Tuning an antibody against an Algoriphagus response regulator

The target, a response regulator or one domain of it: MKSDYQIIVVDDDPQFIFLHNWSLKKLGFNVHPEHFQNGEKLVEFFKQNEDSQAKFLILLDIYMPIMDGWEVLEFLESKGSFDTIKVILVTSSVDKGDKIKAENYTSIIDFLEKPLAIDYLMGLKDKTIFS

The starting antibody Fv: VH: QVQLQQSGAELVKPGASVKLSCKASGYTDDYSRNHWVKQRPGQGLEWIGEIDQYFDVENYNQIFEGKATLTVDKSSTTAYLQLSSLTSEDSAVYYCARLDYDDPEAFYWGQGTSVTVSS VL: DIVMTQSPSSLTVTAGEKVTMTCKSSQSFSDLSFLSLFLTWYQQIPGQPPKLLIYWADERASGVPDRFTGSGSGTDFTLTISSVQAEDLAVYYCQNAFFGPRTFGVGTKLELK

Predicted complex (target, then binder):
């Protein structure tokens, strides 16, 4: 529990919410208690906490109803939040066009197919933002 | 801490319907999923289905589709199981259970409701 | 559909003995790398509702004595009671809590001589 970063899981599929939350907690990550089913709920959370010094790592699903992951990323970039907010972008199926598009966003630290493997999450602990 | 209080025992005739309730207390209604489980006398546990009011999702065990209907009244924090077209096969104890997404230990069971279908 | 196969169906032992029971999932571990993280064990004392015993295949729930140990990975899981006590007389169920129907095993009944 040495990292300032809390992990937020955003996904419209509750099975992936369970999978990622429980995997992260078993590995000892600091997981934020709120989970968001779409991008709009996440953006509302950030607007309500605009003055916060808190640091977040977002596991962000791309394709969600109401507000998708791309729209969330546009919001984050417009706020200049990439010093305190990092994103791992996740998707059910990796599309080459989406990989290219993801390179345009400074907040993204990785882009992966869900579910995130245990080995990946174990390796995530070694990244500078968690050490 | 959550406590689940289930409705009282039911004695019903074949072909009727029954609606069982499960009221949650001691916990603010947020991020959770309600489950229902059937147990016939001397038998094991059988998952009926789940309802998730946060994601607005219902999932049923295929063998209970058409038999069971799950609903939730958010304002009273009460989950319901309706069983239709009752037969002697439906005579069992029915448990409600509640599981948080955040905490795998936040897994609570009601006391059970006995349903007896008698002709 | 996932089938949870428990064995044996019953155990009769003397107090203080070590017991081991198993739970096997029909779901392949290679298809669901996280299956063990959602394998759950319950204890049901006669006349009572089930009680959470082990979560994530190997983590004891709060208040569960040290004599209960969950283990296993892939599709094969084990619950061990190192020294059976009188209060451990129950039926023990495993459950898949991951994908698809949340299927229970048929249970293992523990009895004392």
């Amino acid at each position: 529990m040495k990292s300032d970063y809390q992990i937020i899981v955003v996904d419209d599929d509750p099975q992936f919410i369970f999978l990622h939350n429980w995997s992260l907690k078993k590995l000892g990550f600091n997981v934020h208690p709120e989970h968001f089913q779409n991008g709009e709920k996440l953006v509302e959370f950030f607007k309500q906490n605009e003055d916060s010094q808190a640091k977040f790592l977002i596991l962000l699903d791309i394709y969600m109803p109401i507000m998708d992951g791309w729209e969330v990323l546009e919001f984050l970039e417009s706020k200049g939040s990439f010093d305190t907010i990092k994103v791992i972008l996740v998707t059910s199926s990796v599309d080459k066009g989406d990989k290219i598009k993801a390179e345009n966003y400074t907040s993204i630290i990785d882009f992966l197919e869900k579910p995130l493997a245990i080995d990946y999450l174990m390796g995530l602990k070694d990244k500078t933002i968690f050490s | 801490q959550v406590q689940l209080q289930q409705s009282g025992a039911e004695l019903v005739k074949p072909g009727a319907s029954v609606k069982l309730s499960c009221k949650a207390s001691g916990y603010t209604d947020d991020y959770s999923r309600n489950h229902w489980v059937k147990q016939r006398p001397g038998q094991g546990l059988e998952w009926i289905g789940e309802i998730d009011q946060y994601f607005d999702v219902e999932n049923y065990n295929q063998i209970f589709e058409g038999k069971a209907t799950l609903t939730v009244d958010k304002s009273s924090t009460t989950a319901y199981l309706q069983l239709s077209s009752l037969t002697s096969e439906d005579s069992a104890v029915y448990y409600c259970a509640r599981l948080d997404y955040d905490d795998p230990e936040a897994f609570y069971w009601g006391q059970g409701t006995s349903v007896t279908v008698s002709s | 559909d996932i089938v949870m196969t428990q064995s044996p169906s019953s155990l009769t032992v003397t107090a203080g003995e070590k017991v081991t029971m198993t739970c096997k999932s029909s779901q392949s571990f290679s298809d669901l790398s996280f299956l063990s993280l959602f394998l759950t064990w319950y204890q049901q004392i006669p006349g009572q509702p089930p009680k959470l015993l082990i979560y994530w295949a190997d983590e004891r729930a709060s208040g569960v004595p040290d004599r209960f140990t969950g283990s296993g990975s892939g599709t094969d899981f084990t619950l061990t009671i190192s020294s059976v006590q009188a209060e451990d007389l129950a039926v023990y169920y495993c459950q898949n809590a991951f994908f698809g129907p949340r299927t229970f095993g048929v249970g293992t009944k523990l009895e004392l001589k």

The site is a helical face carrying F18, L19, W22, K25 and K26, flanked by loops around D12, H35 and L116. Antibody residues are marked HC (heavy chain) or LC (light chain) and numbered sequentially along each chain; unmarked residues are the target's. Every structure and outcome here is computed, not measured. Each mutant is compared with the parent sequence, the best design so far.

Q: HC D100, in CDR-H3, grazes F18 and W22. Does HC D100E improve predicted affinity?

A: Yes, and it joins the parent sequence. The glutamate makes no steady contact, but HC R33 gains a hydrogen bond to P14's backbone, and HC Y101 shifts from F18 and W22 toward K25 and P33. The benefit is probably indirect.

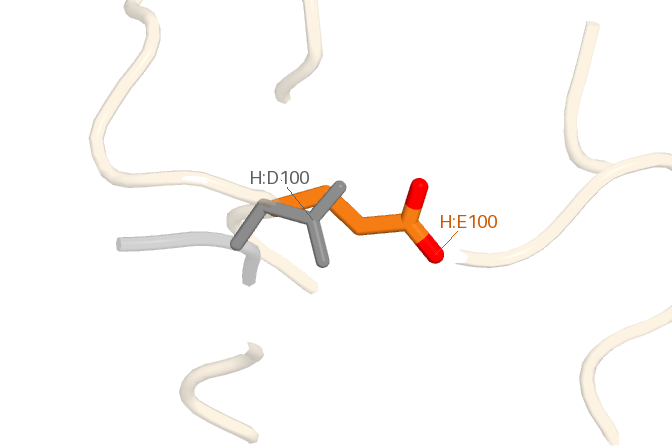
HC D100E, old side chain gray and new orange, with no target residue (blue in these close-ups) near enough to draw. Only one of the repeated predictions is pictured each time, with dashes for its possible hydrogen bonds; the text follows the consensus of the predictions, so the two can differ.

Q: LC W56, in CDR-L2, rests against W22, K25 and K26. Which way does LC W56F shift predicted affinity?

A: Downward. Phenylalanine reaches the same three residues, but LC L37 loses its backbone hydrogen bond to W22. The larger ring may support this patch better.

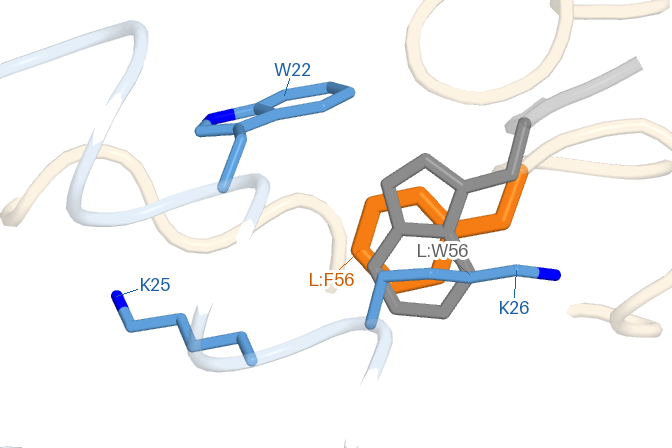
LC W56F beside W22, K25 and K26.

Q: HC Y31, in CDR-H1, lies against H35. Is HC Y31R predicted to outperform the parent sequence?

A: It is, and the change stays. Arginine keeps H35, hydrogen-bonds to its backbone and reaches E34, while CDR-H2 adds contacts with F36 and D12. A long, positive hydrogen-bond donor plausibly suits this acidic edge.

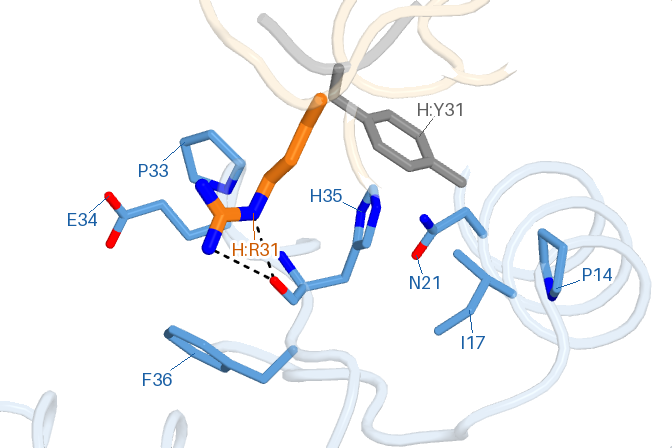
HC Y31R near P33, E34 and H35.

Q: LC F98, in CDR-L3, touches Q15, F18 and L19. With LC F98Y, is modelled binding tightened or loosened?

A: Loosened considerably. Tyrosine only brushes L19. Its hydroxyl may be hard to accommodate against this largely hydrophobic surface.

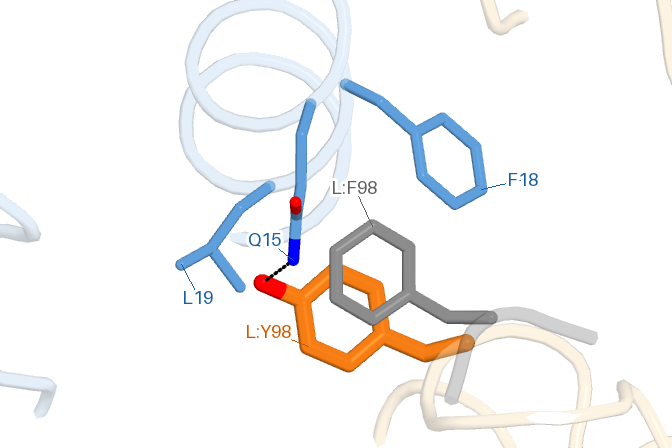
LC F98Y with Q15, F18 and L19.

Q: HC R33, in CDR-H1, leans on F18 and hydrogen-bonds to P14's backbone. Does HC R33F raise predicted binding?

A: No, it lowers it sharply. Phenylalanine keeps F18 but cannot donate that hydrogen bond, a likely cost. HC R31 also slips from E34 and H35 to P33.

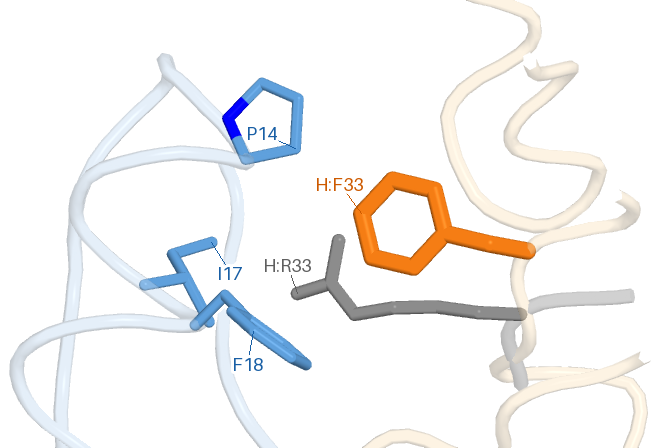
HC R33F with P14, I17 and F18.

Q: LC F38, in CDR-L1, covers F18, L19 and W22. Is LC F38M a predicted gain, loss or neutral?

A: A large loss. Methionine retains only W22, and HC R31 slips the same way. A flexible chain probably cannot bridge these three residues as a flat ring does.

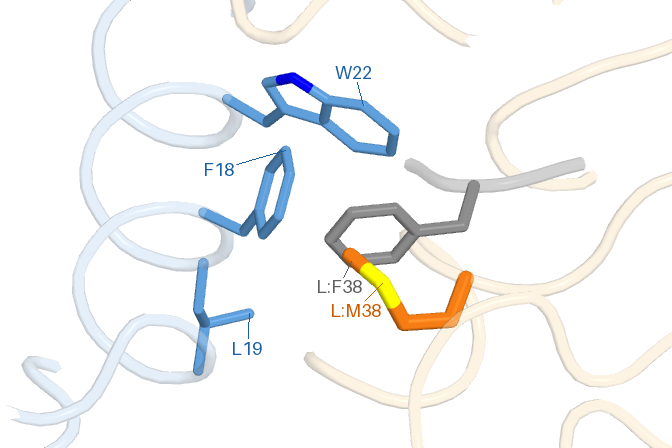
LC F38M facing F18, L19 and W22.

Q: HC R33 holds P14 and F18; HC Y54, in CDR-H2, lines H35, F36 and Q37; LC W56 meets W22, K25 and K26. Does HC R33A + HC Y54L + LC W56R improve predicted affinity?

A: No, it is far poorer, and the antibody cannot be placed reliably. Three contact points change together, so none can be singled out.

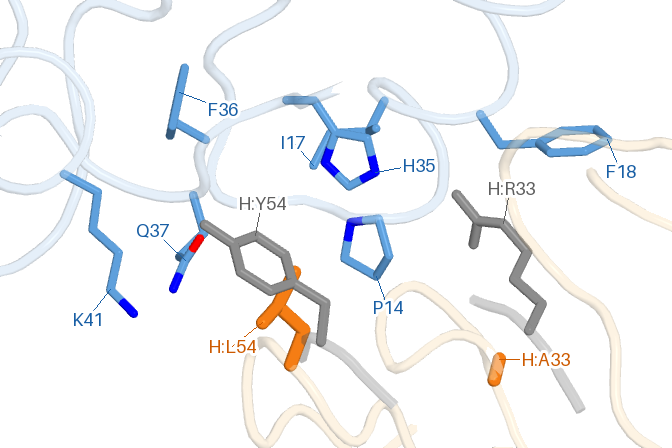
HC R33A and HC Y54L with P14, F18, H35, F36 and Q37.

Q: LC F34, in CDR-L1, sits against L19 and I118 in the parent sequence. Which way does LC F34T move predicted affinity?

A: Steeply downward. Threonine keeps L19 but loses I118, and HC R31 leaves E34 and H35. A short, polar side chain seems inadequate for this hydrophobic patch.

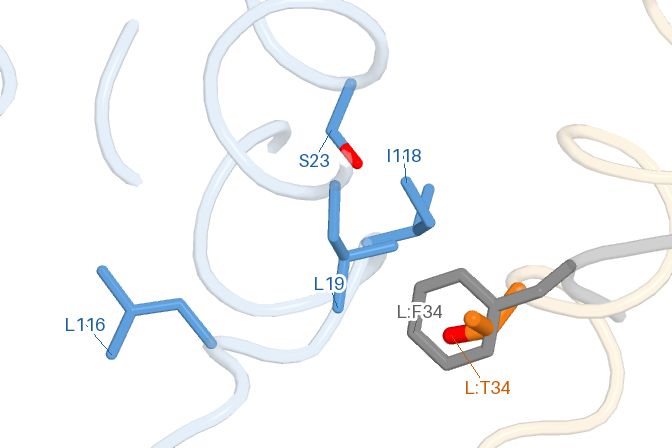
LC F34T near L19, L116 and I118.

Q: HC F55, in CDR-H2, nestles among D12, P14, I17 and Q37. Is HC F55Y expected to outperform the parent sequence?

A: No, it falls far short. Tyrosine loses D12, and HC R31 again moves to P33. The extra hydroxyl may crowd the site and nudge the heavy chain.

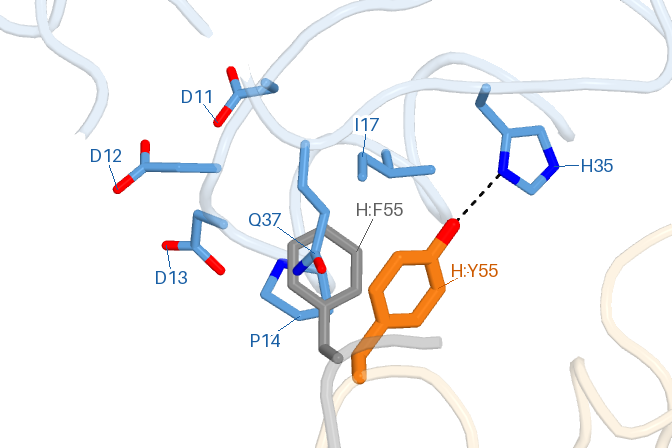
HC F55Y among D12, P14, I17 and Q37.

Q: In CDR-H3, HC D102 touches F18 and hydrogen-bonds to N21 and, through backbone, K25, while HC D103 skims W22 and K25. LC F98 meets Q15, F18 and L19. Does HC D102L + HC D103P + LC F98T tighten or loosen modelled binding?

A: It loosens it greatly, leaving no trustworthy binding geometry. Leucine cannot make aspartate's side-chain hydrogen bond, and proline may distort the loop, but their effects cannot be separated from the threonine's.

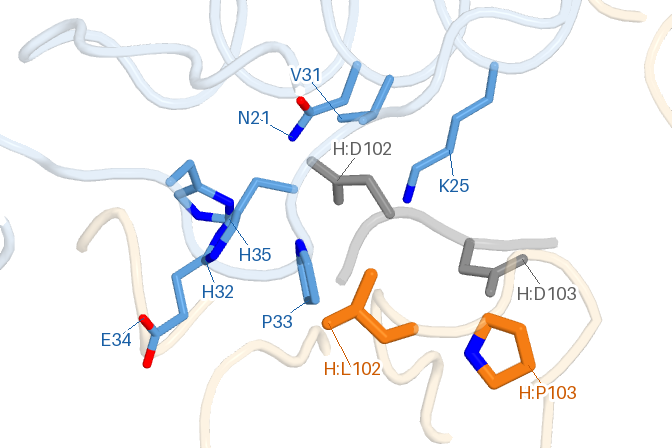
HC D102L and HC D103P, overlaid on the parent's pose, near N21, K25 and H35.

Q: HC Q53 has no lasting contact, HC Y54 lines H35 through Q37, and LC F98 touches Q15, F18 and L19. Does HC Q53M + HC Y54E + LC F98Y raise predicted binding?

A: No, it lowers it substantially. Methionine engages nothing, glutamate hydrogen-bonds to H35 but abandons F36 and Q37, and tyrosine keeps only L19. LC F98Y is costly alone, so the other changes' share is unclear.

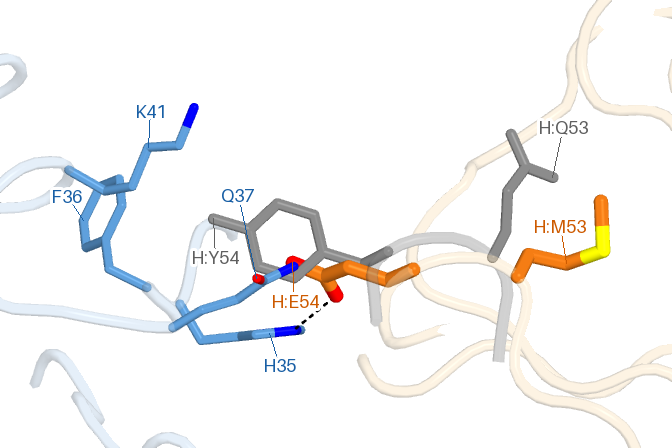
HC Q53M and HC Y54E near H35, F36 and Q37.

Q: LC L37 contacts W22, S23, K26 and I118; LC F38 covers F18, L19 and W22; LC W56 meets W22, K25 and K26. Is LC L37D + LC F38Y + LC W56Y a predicted gain, loss or neutral?

A: A heavy loss, with no dependable placement on the target. Together, the changes probably make the surface around W22 too polar.

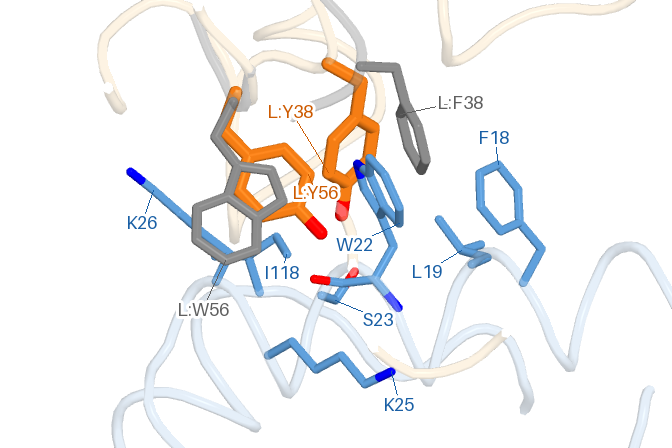
LC F38Y and LC W56Y, overlaid on the parent's pose, around F18, W22 and K26.

Q: HC Y54 lines H35 through Q37, HC F55 touches D12, P14, I17 and Q37, and LC F99 has no steady partner. Does HC Y54E + HC F55Y + LC F99L improve predicted affinity?

A: No, it is much poorer. Leucine reaches Q15, but glutamate holds only H35 and tyrosine again loses D12. HC F55Y, damaging by itself, could explain the drop.

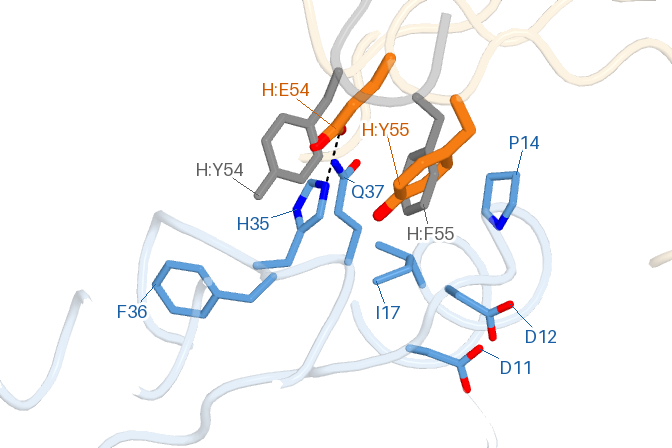
HC Y54E and HC F55Y with D12, P14, H35 and Q37.

Q: HC Y101, in CDR-H3, rests on P33 and makes a backbone hydrogen bond to K25. Which way does HC Y101K shift predicted affinity?

A: Far downward. Lysine keeps the hydrogen bond but loses P33, and HC Y54 lets go of H35 and F36. Lost ring packing apparently outweighs a new salt bridge between HC R31 and E34.

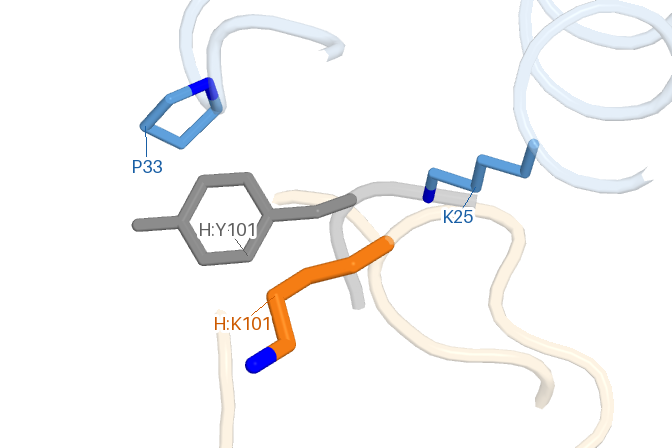
HC Y101K beside K25 and P33.

Q: HC V57, in CDR-H2, and LC S33 lack steady contacts, while LC F34 touches L19 and I118. Is HC V57K + LC S33L + LC F34L predicted to outperform the parent sequence?

A: It is, and all three are kept. Lysine lies against P14 and hydrogen-bonds to D12's backbone, while LC L33 takes L19 and LC L34 takes I118. Two leucines plausibly share the ring's job, though no change is tested alone. LC F98 loses Q15 and F18 here too, so those contacts alone probably don't explain the LC F98Y result.

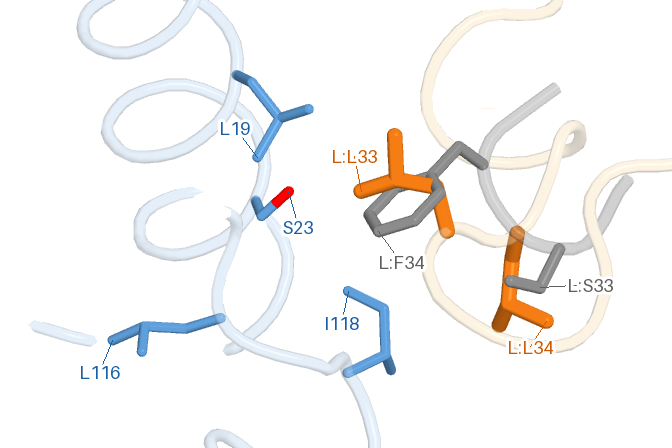
LC S33L and LC F34L with L19, L116 and I118.

The best design is HC Y31R + HC V57K + HC D100E + LC S33L + LC F34L, predicted to bind far better than the start: VH: QVQLQQSGAELVKPGASVKLSCKASGYTDDRSRNHWVKQRPGQGLEWIGEIDQYFDKENYNQIFEGKATLTVDKSSTTAYLQLSSLTSEDSAVYYCARLEYDDPEAFYWGQGTSVTVSS VL: DIVMTQSPSSLTVTAGEKVTMTCKSSQSFSDLLLLSLFLTWYQQIPGQPPKLLIYWADERASGVPDRFTGSGSGTDFTLTISSVQAEDLAVYYCQNAFFGPRTFGVGTKLELK

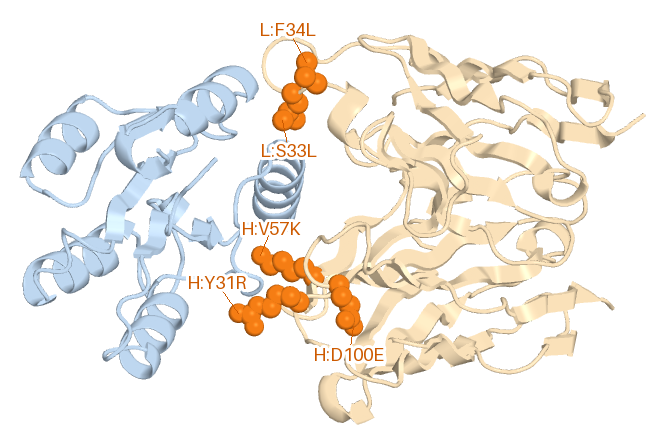
The final complex, target pale blue and antibody pale orange, with changed side chains as orange spheres.

What does this target want? The predictions favor hydrophobic cover over F18, L19 and W22, with phenylalanine at LC F38 and LC F98, tryptophan at LC W56, and support from HC L99 and LC L37. L19 and I118 suit nonpolar side chains, here LC L33 and LC L34.

Around that core, they favor long hydrogen-bond donors that reach the target's backbone: HC R31 to H35, HC R33 to P14 and, less certainly, HC K57 to D12. Rings at HC Y54, HC F55 and HC Y101 cover the neighboring loops, HC D102 pairs with N21, and LC D58 forms a salt bridge with K26. HC E100 seems to help from outside the interface.

They disfavor adding a hydroxyl at HC F55 or LC F98, a small polar residue at LC position 34, and replacing several established contacts at once.